The target is a secretion system C-terminal sorting domain-containing protein from an unclassified Pedobacter, possibly a single domain of it. Its site combines strand surface with neighbouring loops, and the binder is an antibody Fv.

Target sequence: MATANKNLITTQSELGTDGLITERGIKAYPNPLKETLNVSWGSPDKIFLKSLDVYSVGGNRVFSMSYKPDERQATITFQQLPPGTYLLVGRYSDSKTETIKLIKY

Starting Fv: VH: EVQLLESGGGVVQPGGSLRLSCAASGFTLDDNILNWVRQAPGRGLEWVSAINLIFDVTYYADSVKGRFTISRDNSKNTLYLQMNSLRAEDTAVYYCAKREKLDVDDDWYYAIAYWGQGTLVTVSS VL: DIVMTQSPLSLPVTPGEPASISCRSSQSLTHSNGNSNLDWYLQKPGQSPQLLIYLVSNRASGVPDRFSGSGSGTDFTLKISRVEAEDVGVYYCMQIYQEPYTFGQGTRLEIK

Co-folded model of the target and the binder:
């Protein structure tokens, strides 16, 4: 009973006035992944994640999606991509980026 | 101006080893994708190996896996191909090649855009 | 491995006439974004290969507009609207969709 309420608020020190995470930090799971990648992120005040892109090991973009300022999560399907190493790149509205190495099996 | 200069080719016995070098100028190796591509005399092109320094990943054609190793030395701005257990079918001109990030409408694409002049490796008894 | 098959393997052309080279892949080269990862190279006599067309239809820097590429999925075509003497060489298609990357066998274009 008590554990359900704690799971709703996992990182309270960094919440903004609207209850959204106000620190950068892209999390992607599971990694390694098989077919589906879950991605979540925080965003500083007046800054938002503009896009997520996925690149193959050869450097070519295999996924791209743009996001609205209030979005904080996404799901990316890798079912149609070969096993291998990929790079997940998040680009913020202030031109800063975050990058995660992904392994698909 | 991007330039790639291969060296280290020569004649070697079957089962022998060679290390090819590719001196790069006009760019630093980091954040780039470098390739070795070979061409047997009178024959077509065959991709051999690549190193992706954005992801820090190496990968190889099946015909050379376990025998060839791609590497680099950033202080010398040089790419290497260590070739062990050489066979007659490894006889070829070896090209060092660099991918370029090319614009495509509202996106980009990496393709091999810069090639060295090649270095000849001959494996014969 | 993805097999790339070119046709014809030898292409004698009268100067000023068009030329067409076919490239077929053993499986689709199309990513989920709709792009097909297929490039074309020209190797002129005694020279290293040079990038001619990338991502099916985009001309590389310095490539004349008489060169064009088209196709999708498994079927791709390189066209030269009016062949010139400097176009002599061996043309290769290459897939960079999936490792190991593979080239077609080459098409030797000659002036007859």
């Amino acid at each position: 009973m008590a554990t359900a309420n704690k799971n709703l608020i996992t990182t309270q020190s960094e919440l903004g006035t609207d209850g959204l995470i106000t620190e950068r930090g892209i999390k992607a799971y599971p990694n390694p992944l098989k077919e589906t990648l879950n991605v979540s992120w925080g965003s500083p005040d007046k800054i938002f994640l503009k896009s997520l892109d996925v690149y193959s090991v050869g450097g070519n973009r295999v996924f791209s999606m743009s996001y609205k300022p209030d979005e904080r999560q996404a799901t990316i399907t890798f079912q149609q991509l070969p096993p291998g190493t990929y790079l997940l790149v998040g680009r913020y509205s202030d031109s800063k980026t975050e990058t995660i190495k992904l392994i698909k099996y | 101006e991007v330039q790639l200069l291969e060296s280290g080719g020569g004649v070697v016995q079957p089962g022998g080893s060679l290390r090819l070098s590719c001196a790069a100028s006009g760019f630093t190796l980091d954040d780039n994708i470098l390739n070795w591509v070979r061409q047997a005399p009178g024959r077509g092109l065959e991709w051999v190996s690549a190193i992706n320094l954005i992801f820090d990943v190496t990968y190889y054609a099946d015909s050379v896996k376990g025998r060839f190793t791609i590497s680099r030395d950033n202080s010398k701005n040089t790419l290497y191909l260590q070739m062990n257990s050489l066979r007659a079918e490894d006889t070829a001109v070896y090209y060092c090649a660099k991918r370029e990030k090319l614009d495509v409408d509202d996106d980009w694409y990496y393709a091999i855009a810069y090639w060295g002049q090649g270095t000849l490796v001959t494996v014969s008894s | 491995d993805i097999v790339m098959t070119q046709s014809p393997l030898s292409l004698p052309v009268t100067p000023g006439e068009p030329a067409s080279i076919s490239c077929r892949s053993s499986q689709s080269l199309t990513h989920s974004n709709g792009n097909s990862n297929l490039d074309w190279y020209l190797q002129k006599p005694g020279q290293s290969p040079q990038l001619l067309i990338y991502l099916v239809s985009n001309r590389a820097s310095g490539v004349p507009d008489r060169f064009s590429g088209s196709g999708s999925g498994t079927d791709f075509t390189l066209k030269i609207s009016r062949v010139e003497a400097e176009d002599v060489g061996v043309y290769y298609c290459m897939q960079i969709y999936q490792e190991p990357y593979t080239f077609g066998q080459g098409t030797r274009l000659e002036i007859k």

The strands contribute target residues including Y55, V62, G84, T85, L87, V89 and T99, while the loops span V57 to R61 and Q80 to P83. Numbering is sequential along each chain; binder residues are marked VH or VL, and unmarked residues are the target's. All structures and changes in binding are computed, and none is confirmed by measurement. Each variant is built on and compared with the template, the best design so far.

The first substitution, VL Y97W, replaces a CDR-L3 tyrosine that only grazes Q80. The variant scores above the starting design and becomes the template. Tryptophan rests against L81 and P82, probably because its broader ring reaches nonpolar loop surface that tyrosine misses.

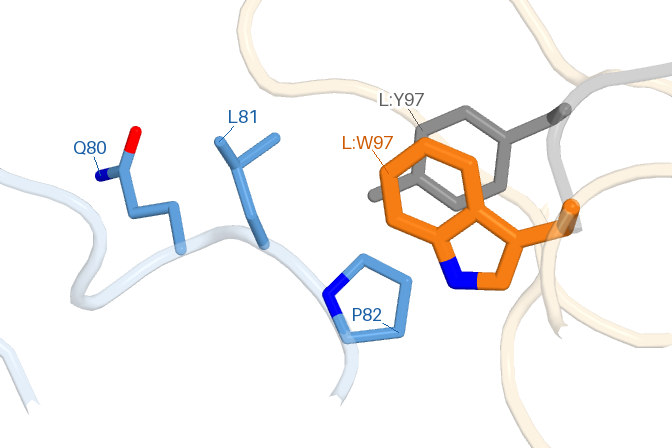
VL Y97W beside Q80, L81 and P82, with the old side chain gray, the new one orange and target residues blue. Only one of the repeated predictions is pictured each time, with dashes for its possible hydrogen bonds; the discussion ignores those that don't recur across predictions.

In CDR-H2, VH Y59I exchanges a tyrosine lying against the target's V57. Predicted binding is essentially unchanged, and the template stays. Isoleucine keeps that contact and adds T85. Elsewhere, VH I33 meets G58 and VL E99 engages G84 and T85, while VH Y109 leaves N60, so gains and losses may cancel.

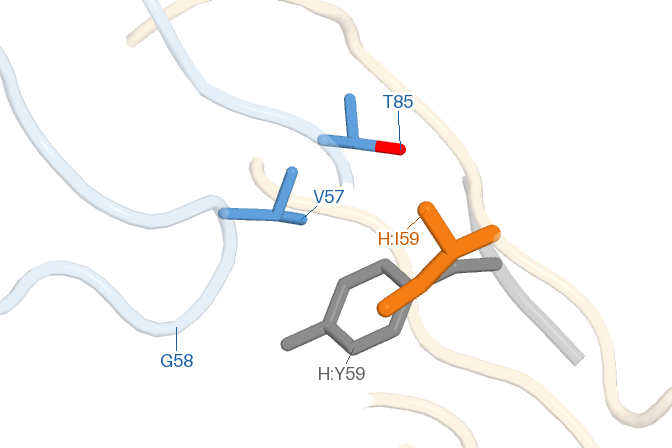
VH Y59I with target residues V57, G58 and T85.

VH N32Q, VH R99Q and VL H31T come together. The asparagine has no steady contact, the arginine hydrogen-bonds to the G58 backbone, and the histidine leans on V62. The combination is predicted to weaken binding and is dropped. No reliable pose emerges; losing the arginine or histidine contact could be responsible, but the effects cannot be separated.

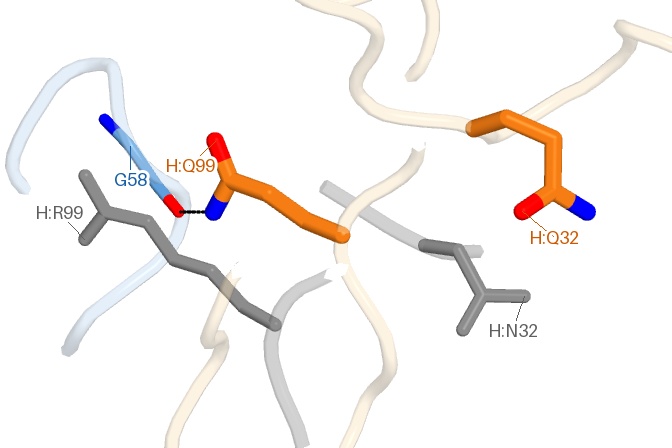
VH R99Q and VH N32Q with target residue G58.

VH R99K alters that same CDR-H3 arginine, the partner of the G58 backbone, on its own. This variant scores far above the template and replaces it. Lysine preserves both the charge and the hydrogen bond, so the contacts do not explain the gain. Its slimmer tip may fit more easily against the loop.

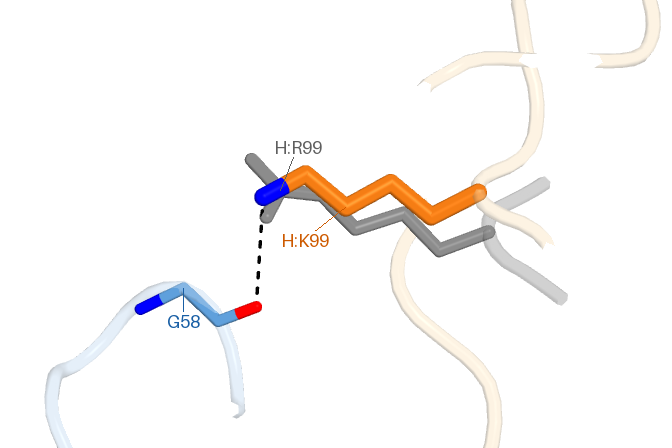
VH R99K with target residue G58.

The next variant combines VH D31N, VH W108F and VL N37F. The aspartate has no stable partner, the tryptophan touches Y55 and R61 and hydrogen-bonds to the G59 backbone, and the asparagine brushes N60. Together they are expected to enhance affinity, and all are carried forward. VH N31 remains unengaged, VH F108 retains only Y55, and VL F37 lies against N60. That new packing may outweigh the lost contacts, although no substitution can be credited alone.

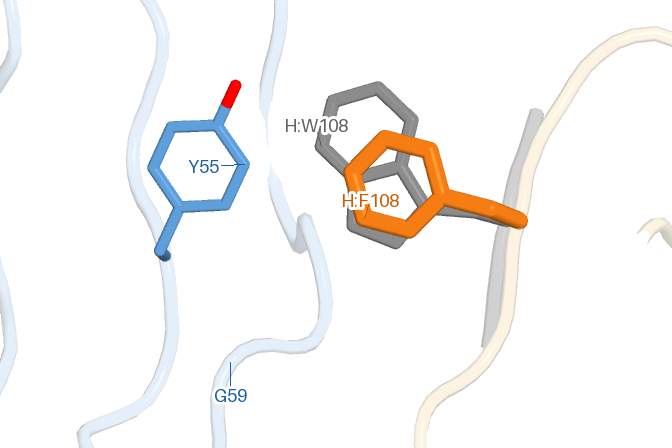
VH W108F with target residues Y55 and G59, the old binder overlaid on the new pose.

VH F55D, VH D56L and VH V57E rework CDR-H2. In the template, the phenylalanine covers Y55, L87, V89 and T99, the aspartate makes no lasting contact, and the valine meets the target's V57. Predicted binding weakens sharply, and the set is discarded. The complex has no dependable pose, plausibly because carboxylates, which are costly to strip of water, now face largely nonpolar surface.

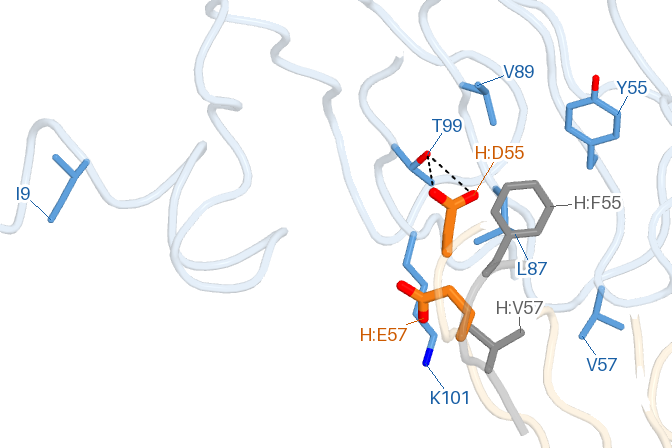
VH F55D and VH V57E with target residues including Y55, V57, L87, V89 and T99.

VL F37I replaces the CDR-L1 ring that sits against N60. It scores below the template, so phenylalanine stays. Isoleucine finds no steady partner, and VL H31 loses a hydrogen bond to the V62 backbone. The shorter, branched side chain apparently cannot reach N60, and may support its own loop less well.

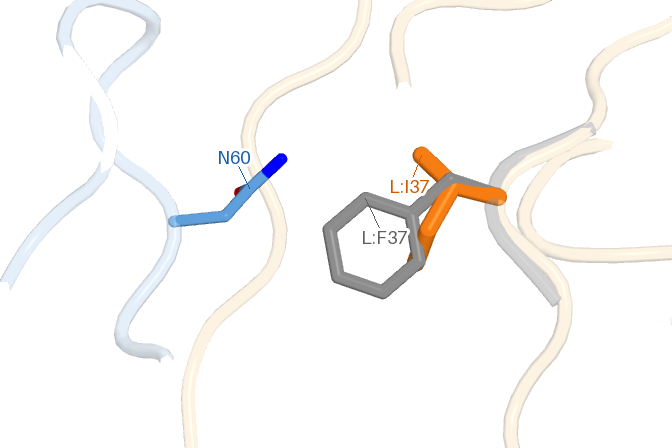
VL F37I with target residue N60.

In CDR-L3, VL Y101P removes a tyrosine in marginal contact with G58. The substitution is predicted to strengthen binding and joins the template. Proline makes no steady contact itself, but nearby VL E99 gains a hydrogen bond to the T85 backbone. The benefit is probably indirect, with proline restricting the loop to a shape that positions the glutamate.

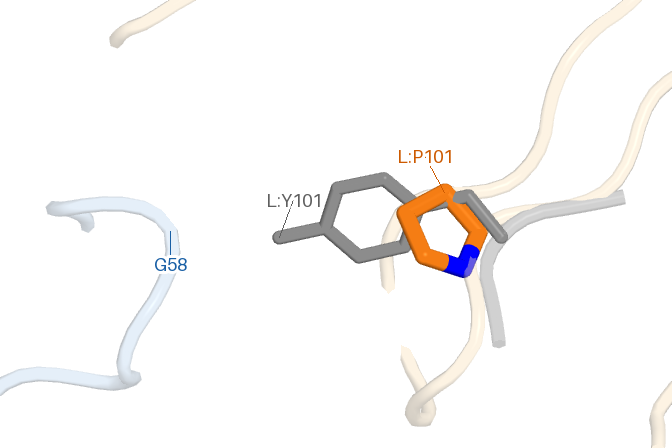
VL Y101P with target residue G58.

VL I96E introduces a charge where isoleucine skims N60. The variant scores level with the template and is not adopted. Glutamate only brushes G58 and N60, suggesting that neither side chain is engaged closely enough to matter much.

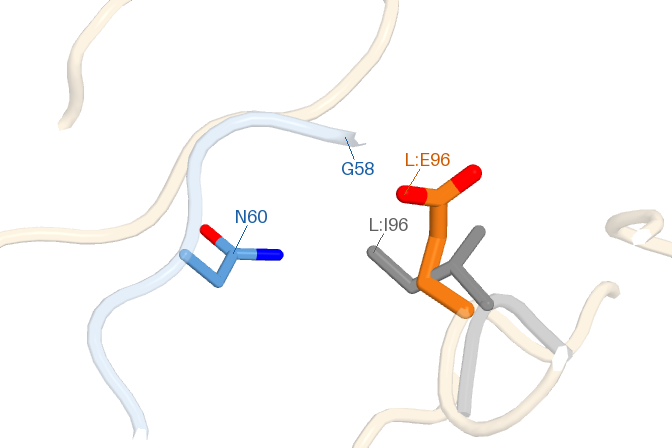
VL I96E with target residues G58 and N60.

VH Y110L changes a CDR-H3 tyrosine that lies over G59 and hydrogen-bonds to N60 through its own backbone. Expected affinity is about the same, and tyrosine is retained. Leucine reproduces both interactions: a main-chain bond needs no particular side chain, and an aliphatic group seems sufficient to cover the glycine.

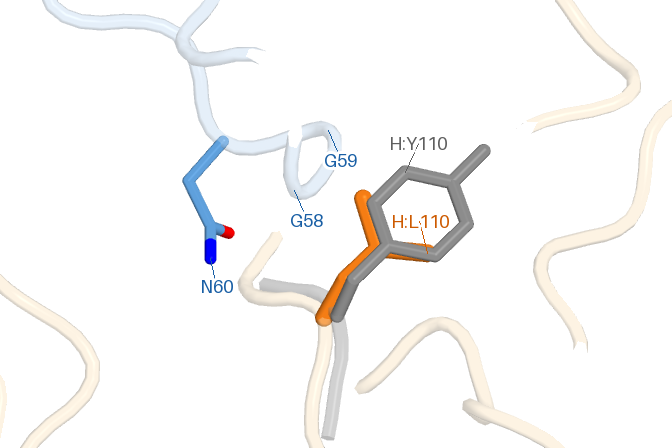
VH Y110L with target residues G58, G59 and N60.

VL E99D shortens the glutamate that rests on the target's V57 and G84 and bonds to the T85 backbone. This is expected to reduce affinity, and the template is unchanged. Aspartate keeps just a glancing contact with V57. Since the charge is the same, the missing methylene and its reach are the likely cause.

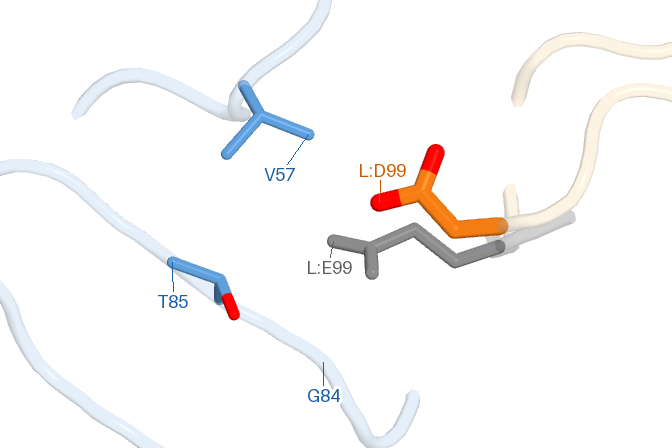
VL E99D with target residues V57, G84 and T85.

VH F55I, VH K99S and VH F108L alter the ring covering the strand patch, the lysine bonded to G58, and a ring that in this template only grazes N60. The variant scores far below the template and is set aside. VH I55 holds only L87, VH S99 has no steady contact, and VH L108 still grazes N60. VH N52 also loses its hydrogen bond to the target's V57 backbone. New contacts from VL E99 to T85 and VL P101 to V57 appear not to compensate, though the loss cannot be assigned to one substitution.

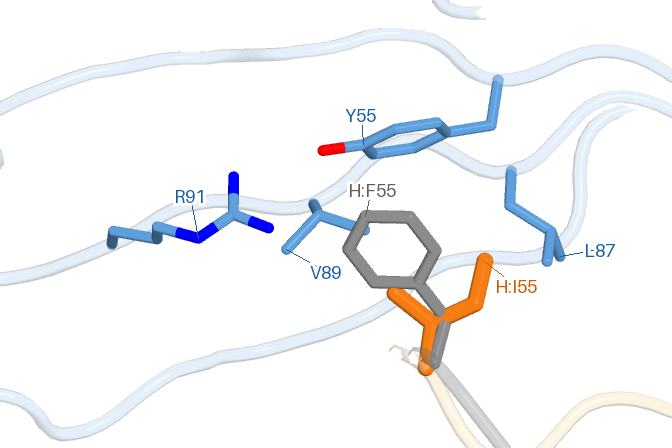
VH F55I with target residues Y55, L87, V89 and R91, the old binder overlaid on the new pose.

VH F55L alone changes the phenylalanine spanning Y55, L87, V89 and T99. It is predicted to weaken binding greatly and is not kept. Leucine touches Y55 and L87 but misses V89 and T99. Hydrophobicity alone therefore seems insufficient, and the patch appears to need the breadth of a flat ring.

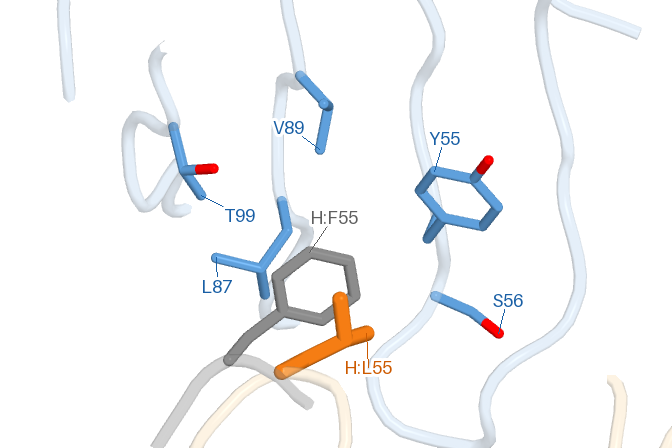
VH F55L with target residues Y55, S56, L87, V89 and T99.

In CDR-H3, VH D107Y replaces an aspartate that forms a salt bridge with R61. Expected affinity falls steeply, and aspartate remains. Tyrosine scarcely meets the arginine. Aromatic rings can stack on guanidinium groups, but here nothing seems to make up for the lost charge pair.

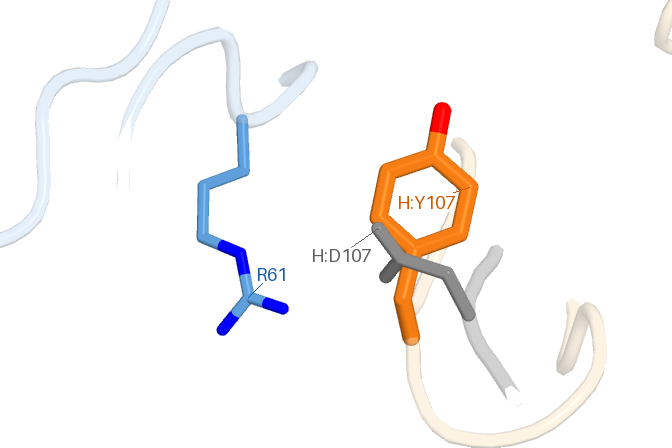
VH D107Y with target residue R61.

The best design carries VH D31N, VH R99K, VH W108F, VL N37F, VL Y97W and VL Y101P. It scores far above the starting Fv, and its interface is predicted with confidence.

Final Fv: VH: EVQLLESGGGVVQPGGSLRLSCAASGFTLDNNILNWVRQAPGRGLEWVSAINLIFDVTYYADSVKGRFTISRDNSKNTLYLQMNSLRAEDTAVYYCAKKEKLDVDDDFYYAIAYWGQGTLVTVSS VL: DIVMTQSPLSLPVTPGEPASISCRSSQSLTHSNGNSFLDWYLQKPGQSPQLLIYLVSNRASGVPDRFSGSGSGTDFTLKISRVEAEDVGVYYCMQIWQEPPTFGQGTRLEIK

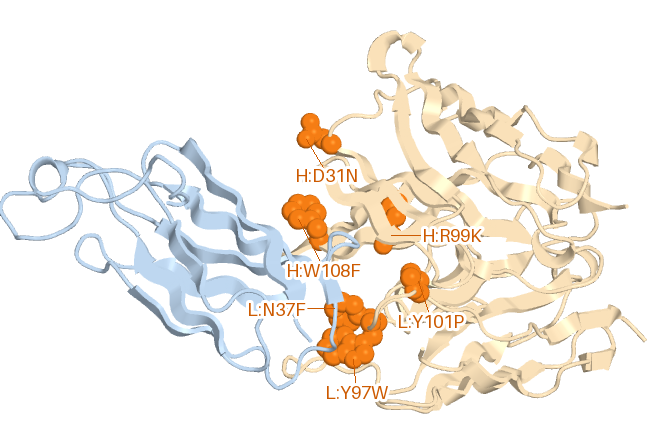
The final complex, with the target pale blue, the binder pale orange and side chains that differ from the start as orange spheres.

For this target, the predictions favor broad rings on exposed surfaces: phenylalanine at VH 55 over Y55, L87, V89 and T99, tryptophan at VL 97 against L81 and P82, and phenylalanine at VL 37 beside N60. They also favor well-placed polar partners: aspartate at VH 107 for R61, lysine at VH 99 for the G58 backbone, and glutamate at VL 99 for the T85 backbone, apparently helped by proline at VL 101. VH N52 and VL H31 add bonds to the target backbone at V57 and V62, while VH 59, VH 110 and VL 96 tolerate the alternatives tried. The changes to avoid, by these predictions, are aliphatic replacements at VH 55 or VL 37, a shorter acid at VL 99, loss of the charge facing R61, and probably carboxylates on the nonpolar face of CDR-H2.